Q: What is the target, and where does the binder sit?

A: It is a fungal lytic cellulose monooxygenase (C4-dehydrogenating), an enzyme that cleaves cellulose oxidatively. The binder, a nanobody, is modelled against a patch of surface loops.

Q: Here is the target sequence: MHLSSVALGLGLAASVAQGHYVYPGLTSGSVRTPAWTHVRRTVDMYNMAPVQDVTTTAIRCNVDPAFSTKEILTVQAGTEVGFWMQSGISHTGPLFFYLAKVPAGQTAATWDGSGSVWFKIYEEKANTGGSVSWPNAGTSNPKVTLPKSLPNGDYLLRVEHIAMHGAYTLNGAQHYLACGQITVTGGGSGTPGPLVSFPGAYKPTDPGILYNMYASDKTYINPGPKIWLG

And here is the starting nanobody: EVQLVESGGGLVQPGRSLTLSCAASGFLEDFSFVGWYRQAPGKQRELVAAIVYKNPIYADSVKGRFTISRDNAKNSIYLQMNSLRPEDTALYYCAATRYGDSYDYWGQGTQVTVSS

Predicted starting complex, target first:
Amino acid sequence: MHLSSVALGLGLAASVAQGHYVYPGLTSGSVRTPAWTHVRRTVDMYNMAPVQDVTTTAIRCNVDPAFSTKEILTVQAGTEVGFWMQSGISHTGPLFFYLAKVPAGQTAATWDGSGSVWFKIYEEKANTGGSVSWPNAGTSNPKVTLPKSLPNGDYLLRVEHIAMHGAYTLNGAQHYLACGQITVTGGGSGTPGPLVSFPGAYKPTDPGILYNMYASDKTYINPGPKIWLG
Amino acid sequence: EVQLVESGGGLVQPGRSLTLSCAASGFLEDFSFVGWYRQAPGKQRELVAAIVYKNPIYADSVKGRFTISRDNAKNSIYLQMNSLRPEDTALYYCAATRYGDSYDYWGQGTQVTVSS
């Protein structure tokens, strides 16, 4: 054992401990971008660890500062865009998409997404007629239709799945998120909002984040701002 | 503008019970979170019990022994602590958060000491 002892021991332990997921690339129609070329590489991609402290900058895009993602995918407003995953969403919880419009003087490849600039374009209703569930179960290609009235320009596209199986303790929810780099064409004159910041949009005690999916009342209140439908 | 005032702490023997109270100066119906935290000397503050929306949540260390409740008519939150143990010794804080509010409201704390 060659590589042996370190690789075997650590590799097996790491693999067993890491039933988690990441979003390496974007999809648009038949296009699937190569890993980490259009989606900002997330911290600790080998362990695929979730974000649990919603008050840190990791909640925005969970960016690995050692890796620079340079490419931007052009997409049309009113069409579907998404992320591909190798293993798919395996935990129970809601799926969200947010956008942030890149300000003048920057591009989707250069901007950090700071400020009260994020708006929600996708959220789901929990199915509470038994064990709580969400429509995203089992997908390996979470995707959203961009609103047709979305103004043209560069955006960060933030996908987020919140795993709820441990969310009954403070900071027990697991946020699996990433940010893709896109340019929107063919849009309109919509006014996206409400605008929020990451961190800022979520509190650790929000009912959609500190949540007991095993309780008899399974009512789920989506965290973050109201959805913008365009 | 919301004030939270805890009471009911004290020195008790192991195995006994104690009820903590938290009086609020505002309407409890407006709060998405009401709860109890505790902090023992040299340790981090930890959530003990909460009502989040409509559902009670308990730390594993107190589940089955402690019960959180609220009385909207008295604008009060209670923590019933049964089968107390020395490791429950801590300063206990009441906390609350309104829907959409960026600010958490905190009481000043009430000491619980479990010792023979």

How should I read the comparisons?

A: The structures and the direction of every change in binding are computed predictions, unconfirmed by measurement. Each variant is made from, and compared with, the current lead, initially the starting nanobody. Numbering runs sequentially along each chain, without an antibody scheme.

Q: What does alanine in place of the binder's Ser32 do?

A: Ser32, in CDR1, rests against the target's Pro207. The mutation is predicted to diminish binding sharply. No reliable pose emerges, and that contact alone does not explain why losing a hydroxyl costs so much.

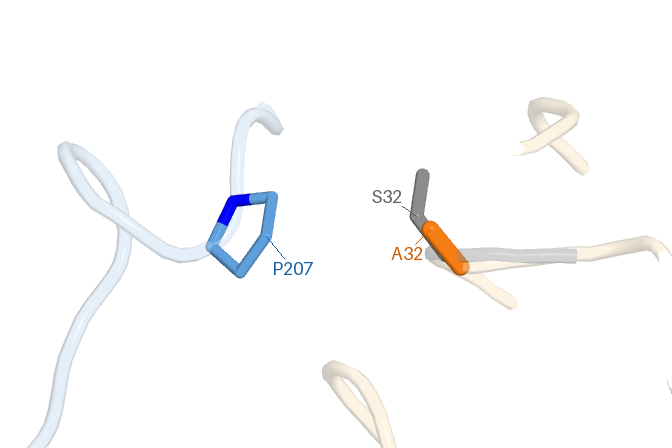
Alanine (orange) in place of Ser32 (gray), overlaid on the earlier pose, with the target's Pro207 in blue. Throughout, dashed lines are the polar contacts of just the one model drawn; the text goes by what most predictions agree on, which may be fewer bonds.

Q: And arginine in place of Thr97?

A: Thr97, in CDR3, lies against the target's Lys203. This variant is predicted to destabilize the complex greatly. Its placement is uncertain, but a long, positive side chain may be hard to accommodate beside that lysine in this design.

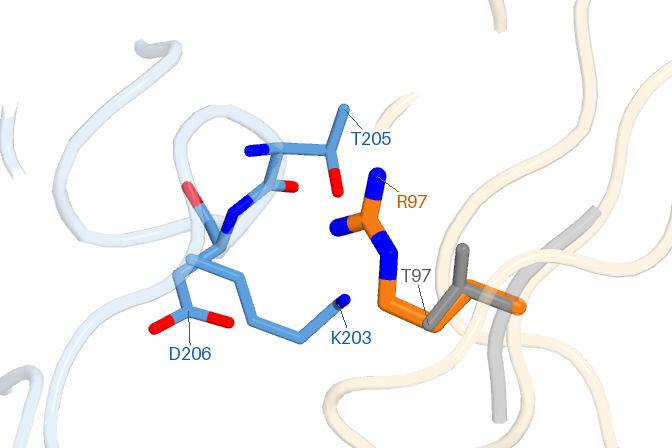
Arginine in place of Thr97, overlaid on the earlier pose, with target residues Lys203, Thr205 and Asp206.

Q: What about tryptophan in place of Ser102?

A: This CDR3 serine only grazes the target's Lys203. Predicted binding is essentially unchanged, so serine stays. Tryptophan meets the target's Gly200, Tyr202 and Lys203, with hydrogen bonds to Gly200's backbone and from its own backbone to Lys203. Meanwhile, the binder's Tyr99 shifts from the target's Ile221 to Asp206 and Pro207, and the binder's Ser32 leaves Pro207. Gains and losses may cancel.

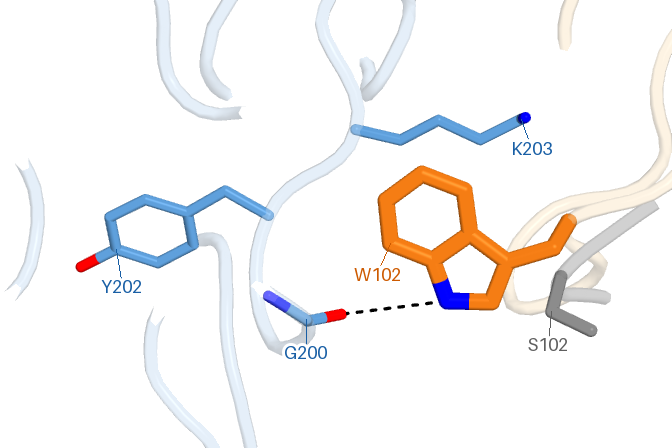
Tryptophan in place of Ser102, with target residues Gly200, Tyr202 and Lys203.

Q: How does leucine in place of Lys54 fare?

A: Lys54, in CDR2, just brushes the target's Asp217. Leucine is predicted to impair binding severely, and leaves no dependable pose. Charges attract without close packing, so the lysine may matter more than its light contact suggests.

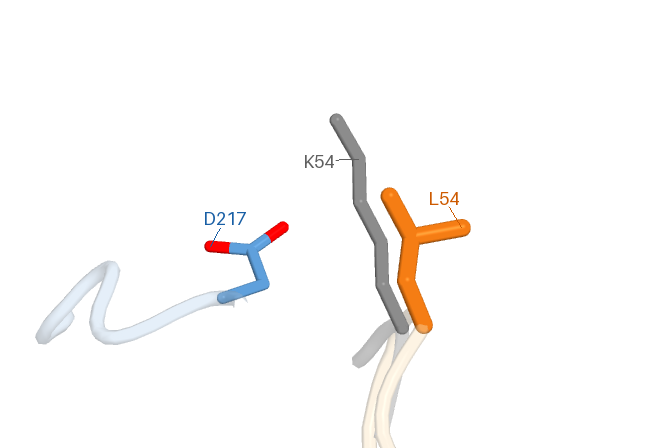
Leucine in place of Lys54, overlaid on the earlier pose, with the target's Asp217.

Q: And tyrosine in place of Asp104?

A: Asp104, in CDR3, forms a salt bridge with the target's Lys203. The mutation is predicted to diminish binding. The new contacts are uncertain, but neutral tyrosine cannot supply that charge pairing, a plausible cause.

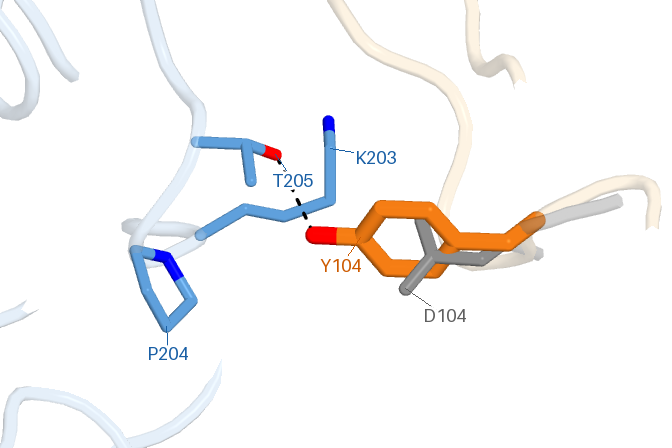
Tyrosine in place of Asp104, with target residues Lys203, Pro204 and Thr205.

Q: What happens with asparagine in place of Ile57?

A: Ile57, in CDR2, sits against the target's Leu210. Asparagine is predicted to destabilize the complex greatly. No trustworthy pose results, though a polar amide is probably a poor partner for leucine.

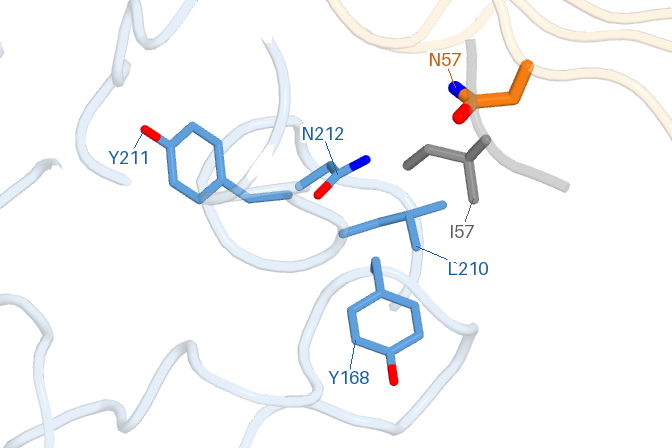
Asparagine in place of Ile57, with target residues Tyr168, Leu210, Tyr211 and Asn212.

Q: And valine in place of Ile57?

A: The same contact with the target's Leu210 is at stake. Valine is predicted to impair binding, though less than asparagine. Its pose is also unresolved; it stays hydrophobic but, being one carbon smaller, may fill the space less well.

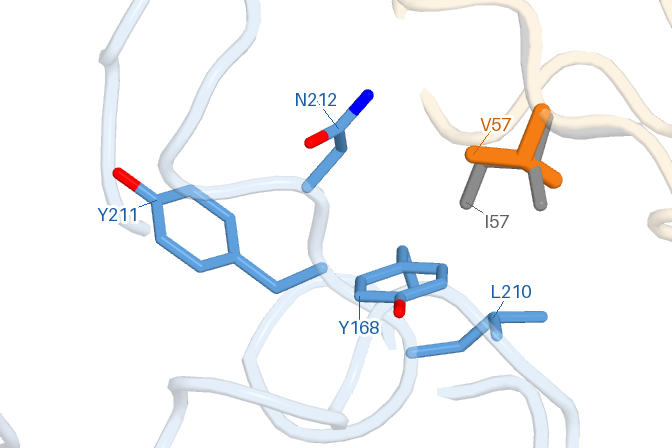
Valine in place of Ile57, overlaid on the earlier pose, with target residues Tyr168, Leu210, Tyr211 and Asn212.

Q: What about tyrosine in place of Ser32?

A: Replacing this neighbour of the target's Pro207 is again predicted to diminish binding sharply, with no settled pose. Since smaller and larger residues both fare badly, serine's combination of compactness and a hydroxyl may support the loop's shape.

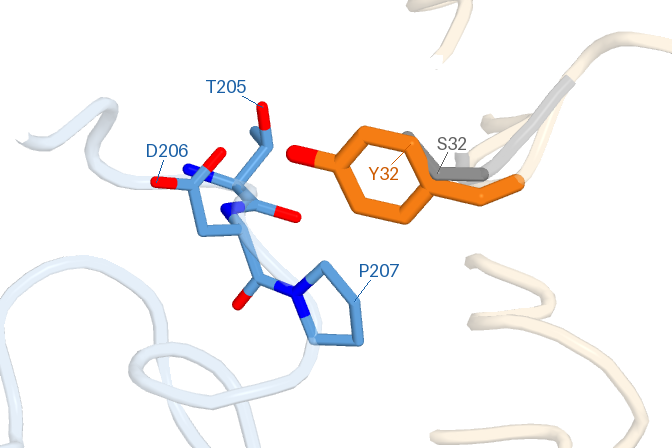
Tyrosine in place of Ser32, overlaid on the earlier pose, with target residues Thr205, Asp206 and Pro207.

Q: How does phenylalanine in place of Ile57 fare?

A: In the current lead, still the starting nanobody, isoleucine touches the target's Leu210. Phenylalanine is predicted to improve binding, and this variant becomes the current lead. The ring keeps Leu210 and also reaches the target's Tyr168, Tyr211 and Asn212. Together with valine and asparagine, this suggests that the position rewards a broad hydrophobic surface.

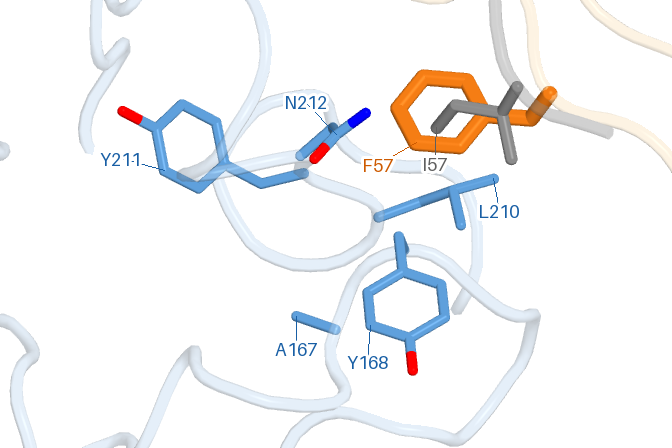
Phenylalanine in place of Ile57, with target residues Ala167, Tyr168, Leu210, Tyr211 and Asn212.

Q: And leucine in place of Tyr53?

A: Tyr53, in CDR2, leans on the target's Thr219 and Ile221. Leucine is predicted to boost binding greatly, and joins Phe57 in the current lead. It contacts the target's Pro207 and Ile221, while the binder's Lys54 settles against the target's Asp217 and the binder's Ser32 leaves Pro207. A smaller, nonpolar side chain may let CDR2 seat more snugly.

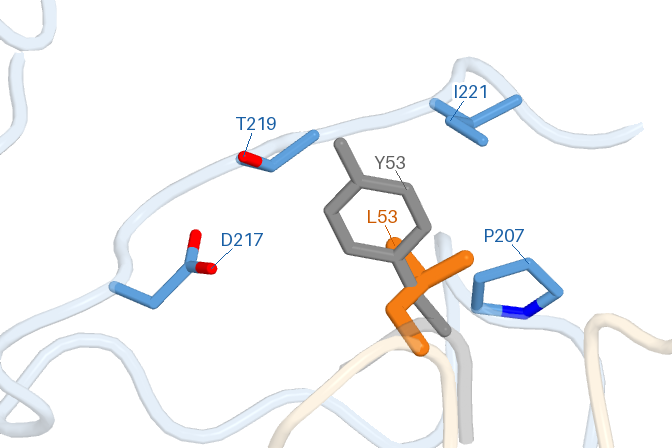
Leucine in place of Tyr53, with target residues Pro207, Asp217, Thr219 and Ile221.

Q: What does glutamate in place of Val52 do?

A: Val52, in CDR2, nestles against the target's Pro207 and Leu210. Glutamate is predicted to impair binding severely, so valine stays. The variant cannot be placed reliably, but burying a charge against these nonpolar residues is probably costly.

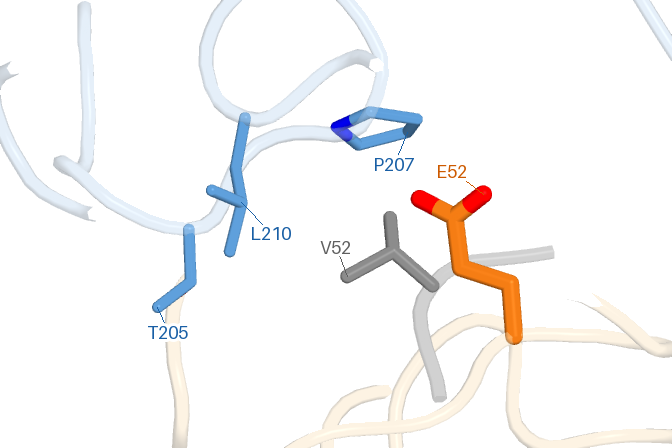
Glutamate in place of Val52, overlaid on the earlier pose, with target residues Thr205, Pro207 and Leu210.

Q: What about arginine in place of Thr97 in the current lead?

A: Here Thr97 hydrogen-bonds to the target's Lys203. Arginine is now predicted to stabilize the complex, and is carried forward. It forms a salt bridge with the target's Asp206 and hydrogen-bonds to Thr205's side chain and backbone. These gains apparently outweigh lying against the like-charged Lys203, which loses its salt bridge to the binder's Asp104. Only Phe57 and Leu53 distinguish this from the earlier arginine variant, so one or both may seat the nanobody in a way that accommodates arginine.

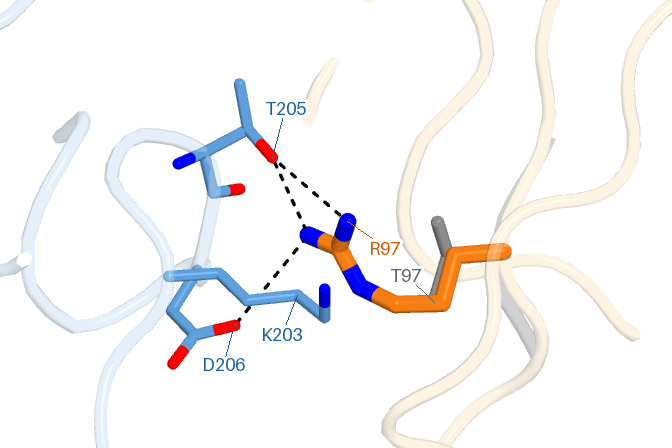
Arginine in place of Thr97, with target residues Lys203, Thr205 and Asp206.

Q: And tyrosine in place of Leu53?

A: Leu53 now touches the target's Pro207, Thr219 and Ile221. Restoring tyrosine is predicted to diminish binding, so leucine stays. Tyrosine keeps Thr219 and Ile221 but loses Pro207. Elsewhere on the binder, Ser32 regains that proline, Lys54 leaves the target's Asp217, and Arg97's charge is no longer close to the target's Lys203. CDR2's fit seems to matter more than easing that repulsion.

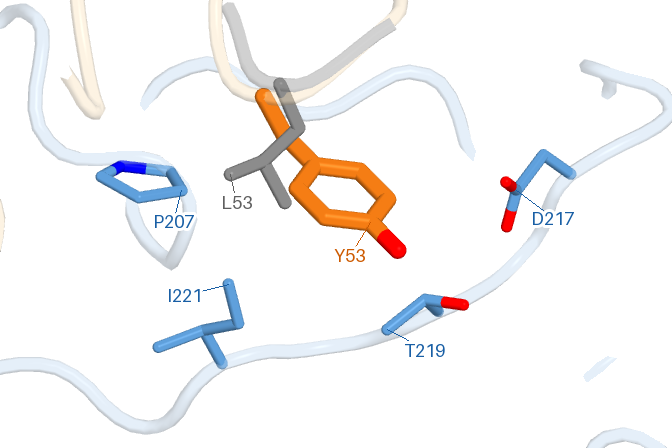
Tyrosine in place of Leu53, with target residues Pro207, Asp217, Thr219 and Ile221.

Q: What happens with phenylalanine in place of Tyr99?

A: Tyr99, in CDR3, rests on the target's Ile221. Predicted binding holds about level, and tyrosine stays. Phenylalanine makes the same contact, suggesting that the hydroxyl contributes little.

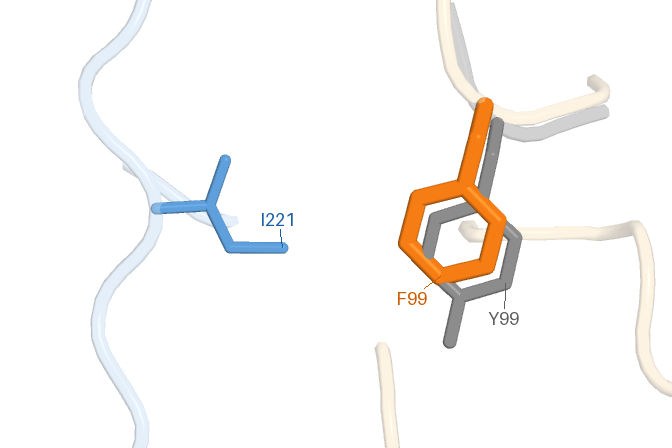
Phenylalanine in place of Tyr99, with the target's Ile221.

Q: And glutamate in place of Tyr103?

A: Tyr103, in CDR3, scarcely reaches the target's Lys203. The complex is predicted to be about as stable as before, so the mutation is not kept. Glutamate makes no lasting target contact, and although the binder's Arg97 no longer holds its charge near Lys203, the position appears peripheral.

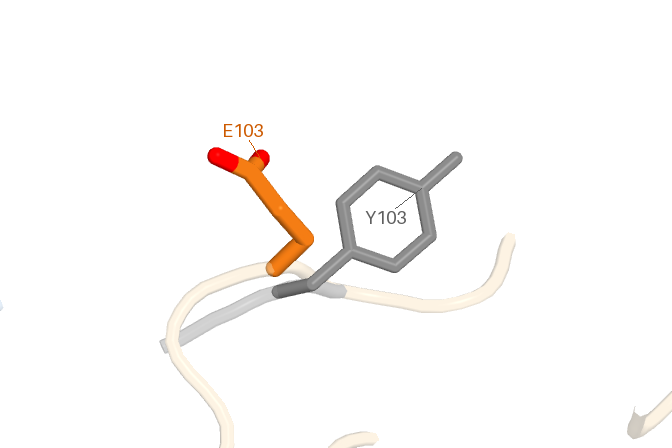
Glutamate in place of Tyr103, with no target residue near enough to be drawn.

Q: Which design comes out best overall?

A: The one with leucine in place of Tyr53, phenylalanine in place of Ile57 and arginine in place of Thr97. Together they are predicted to improve binding greatly over the start, with a confidently modelled interface.

Its sequence is: EVQLVESGGGLVQPGRSLTLSCAASGFLEDFSFVGWYRQAPGKQRELVAAIVLKNPFYADSVKGRFTISRDNAKNSIYLQMNSLRPEDTALYYCAARRYGDSYDYWGQGTQVTVSS

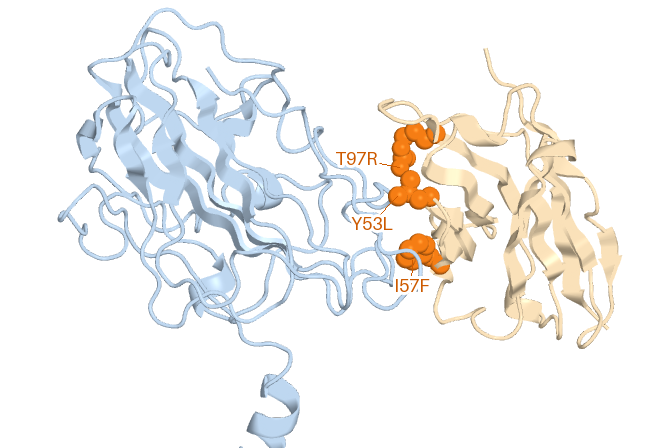
The whole final complex, with the target pale blue, the binder pale orange and side chains that differ from the start as orange spheres.

Q: What does this target want from a binder?

A: The predictions favor a hydrophobic CDR2: valine at 52 against the target's Pro207 and Leu210, leucine rather than tyrosine at 53 against Pro207, Thr219 and Ile221, and phenylalanine at 57 across Tyr168, Leu210, Tyr211 and Asn212. Beside them, the binder's Lys54 and Asn55 engage the target's Asp217, while its Phe33, Leu47 and Tyr99 cover the target's Thr205, Leu170 and Ile221 respectively. Either tyrosine or phenylalanine serves at 99. Arginine at 97, paired with the target's Asp206, is favored in the design carrying Leu53 and Phe57, but not in the starting one.

On the binder, the predictions argue against a negative charge at 52, a smaller or polar residue at 57, and the replacements tried for Ser32, Lys54 and Asp104, though those three were examined only in the starting design. Extra contacts alone, as with tryptophan at 102, need not improve predicted binding.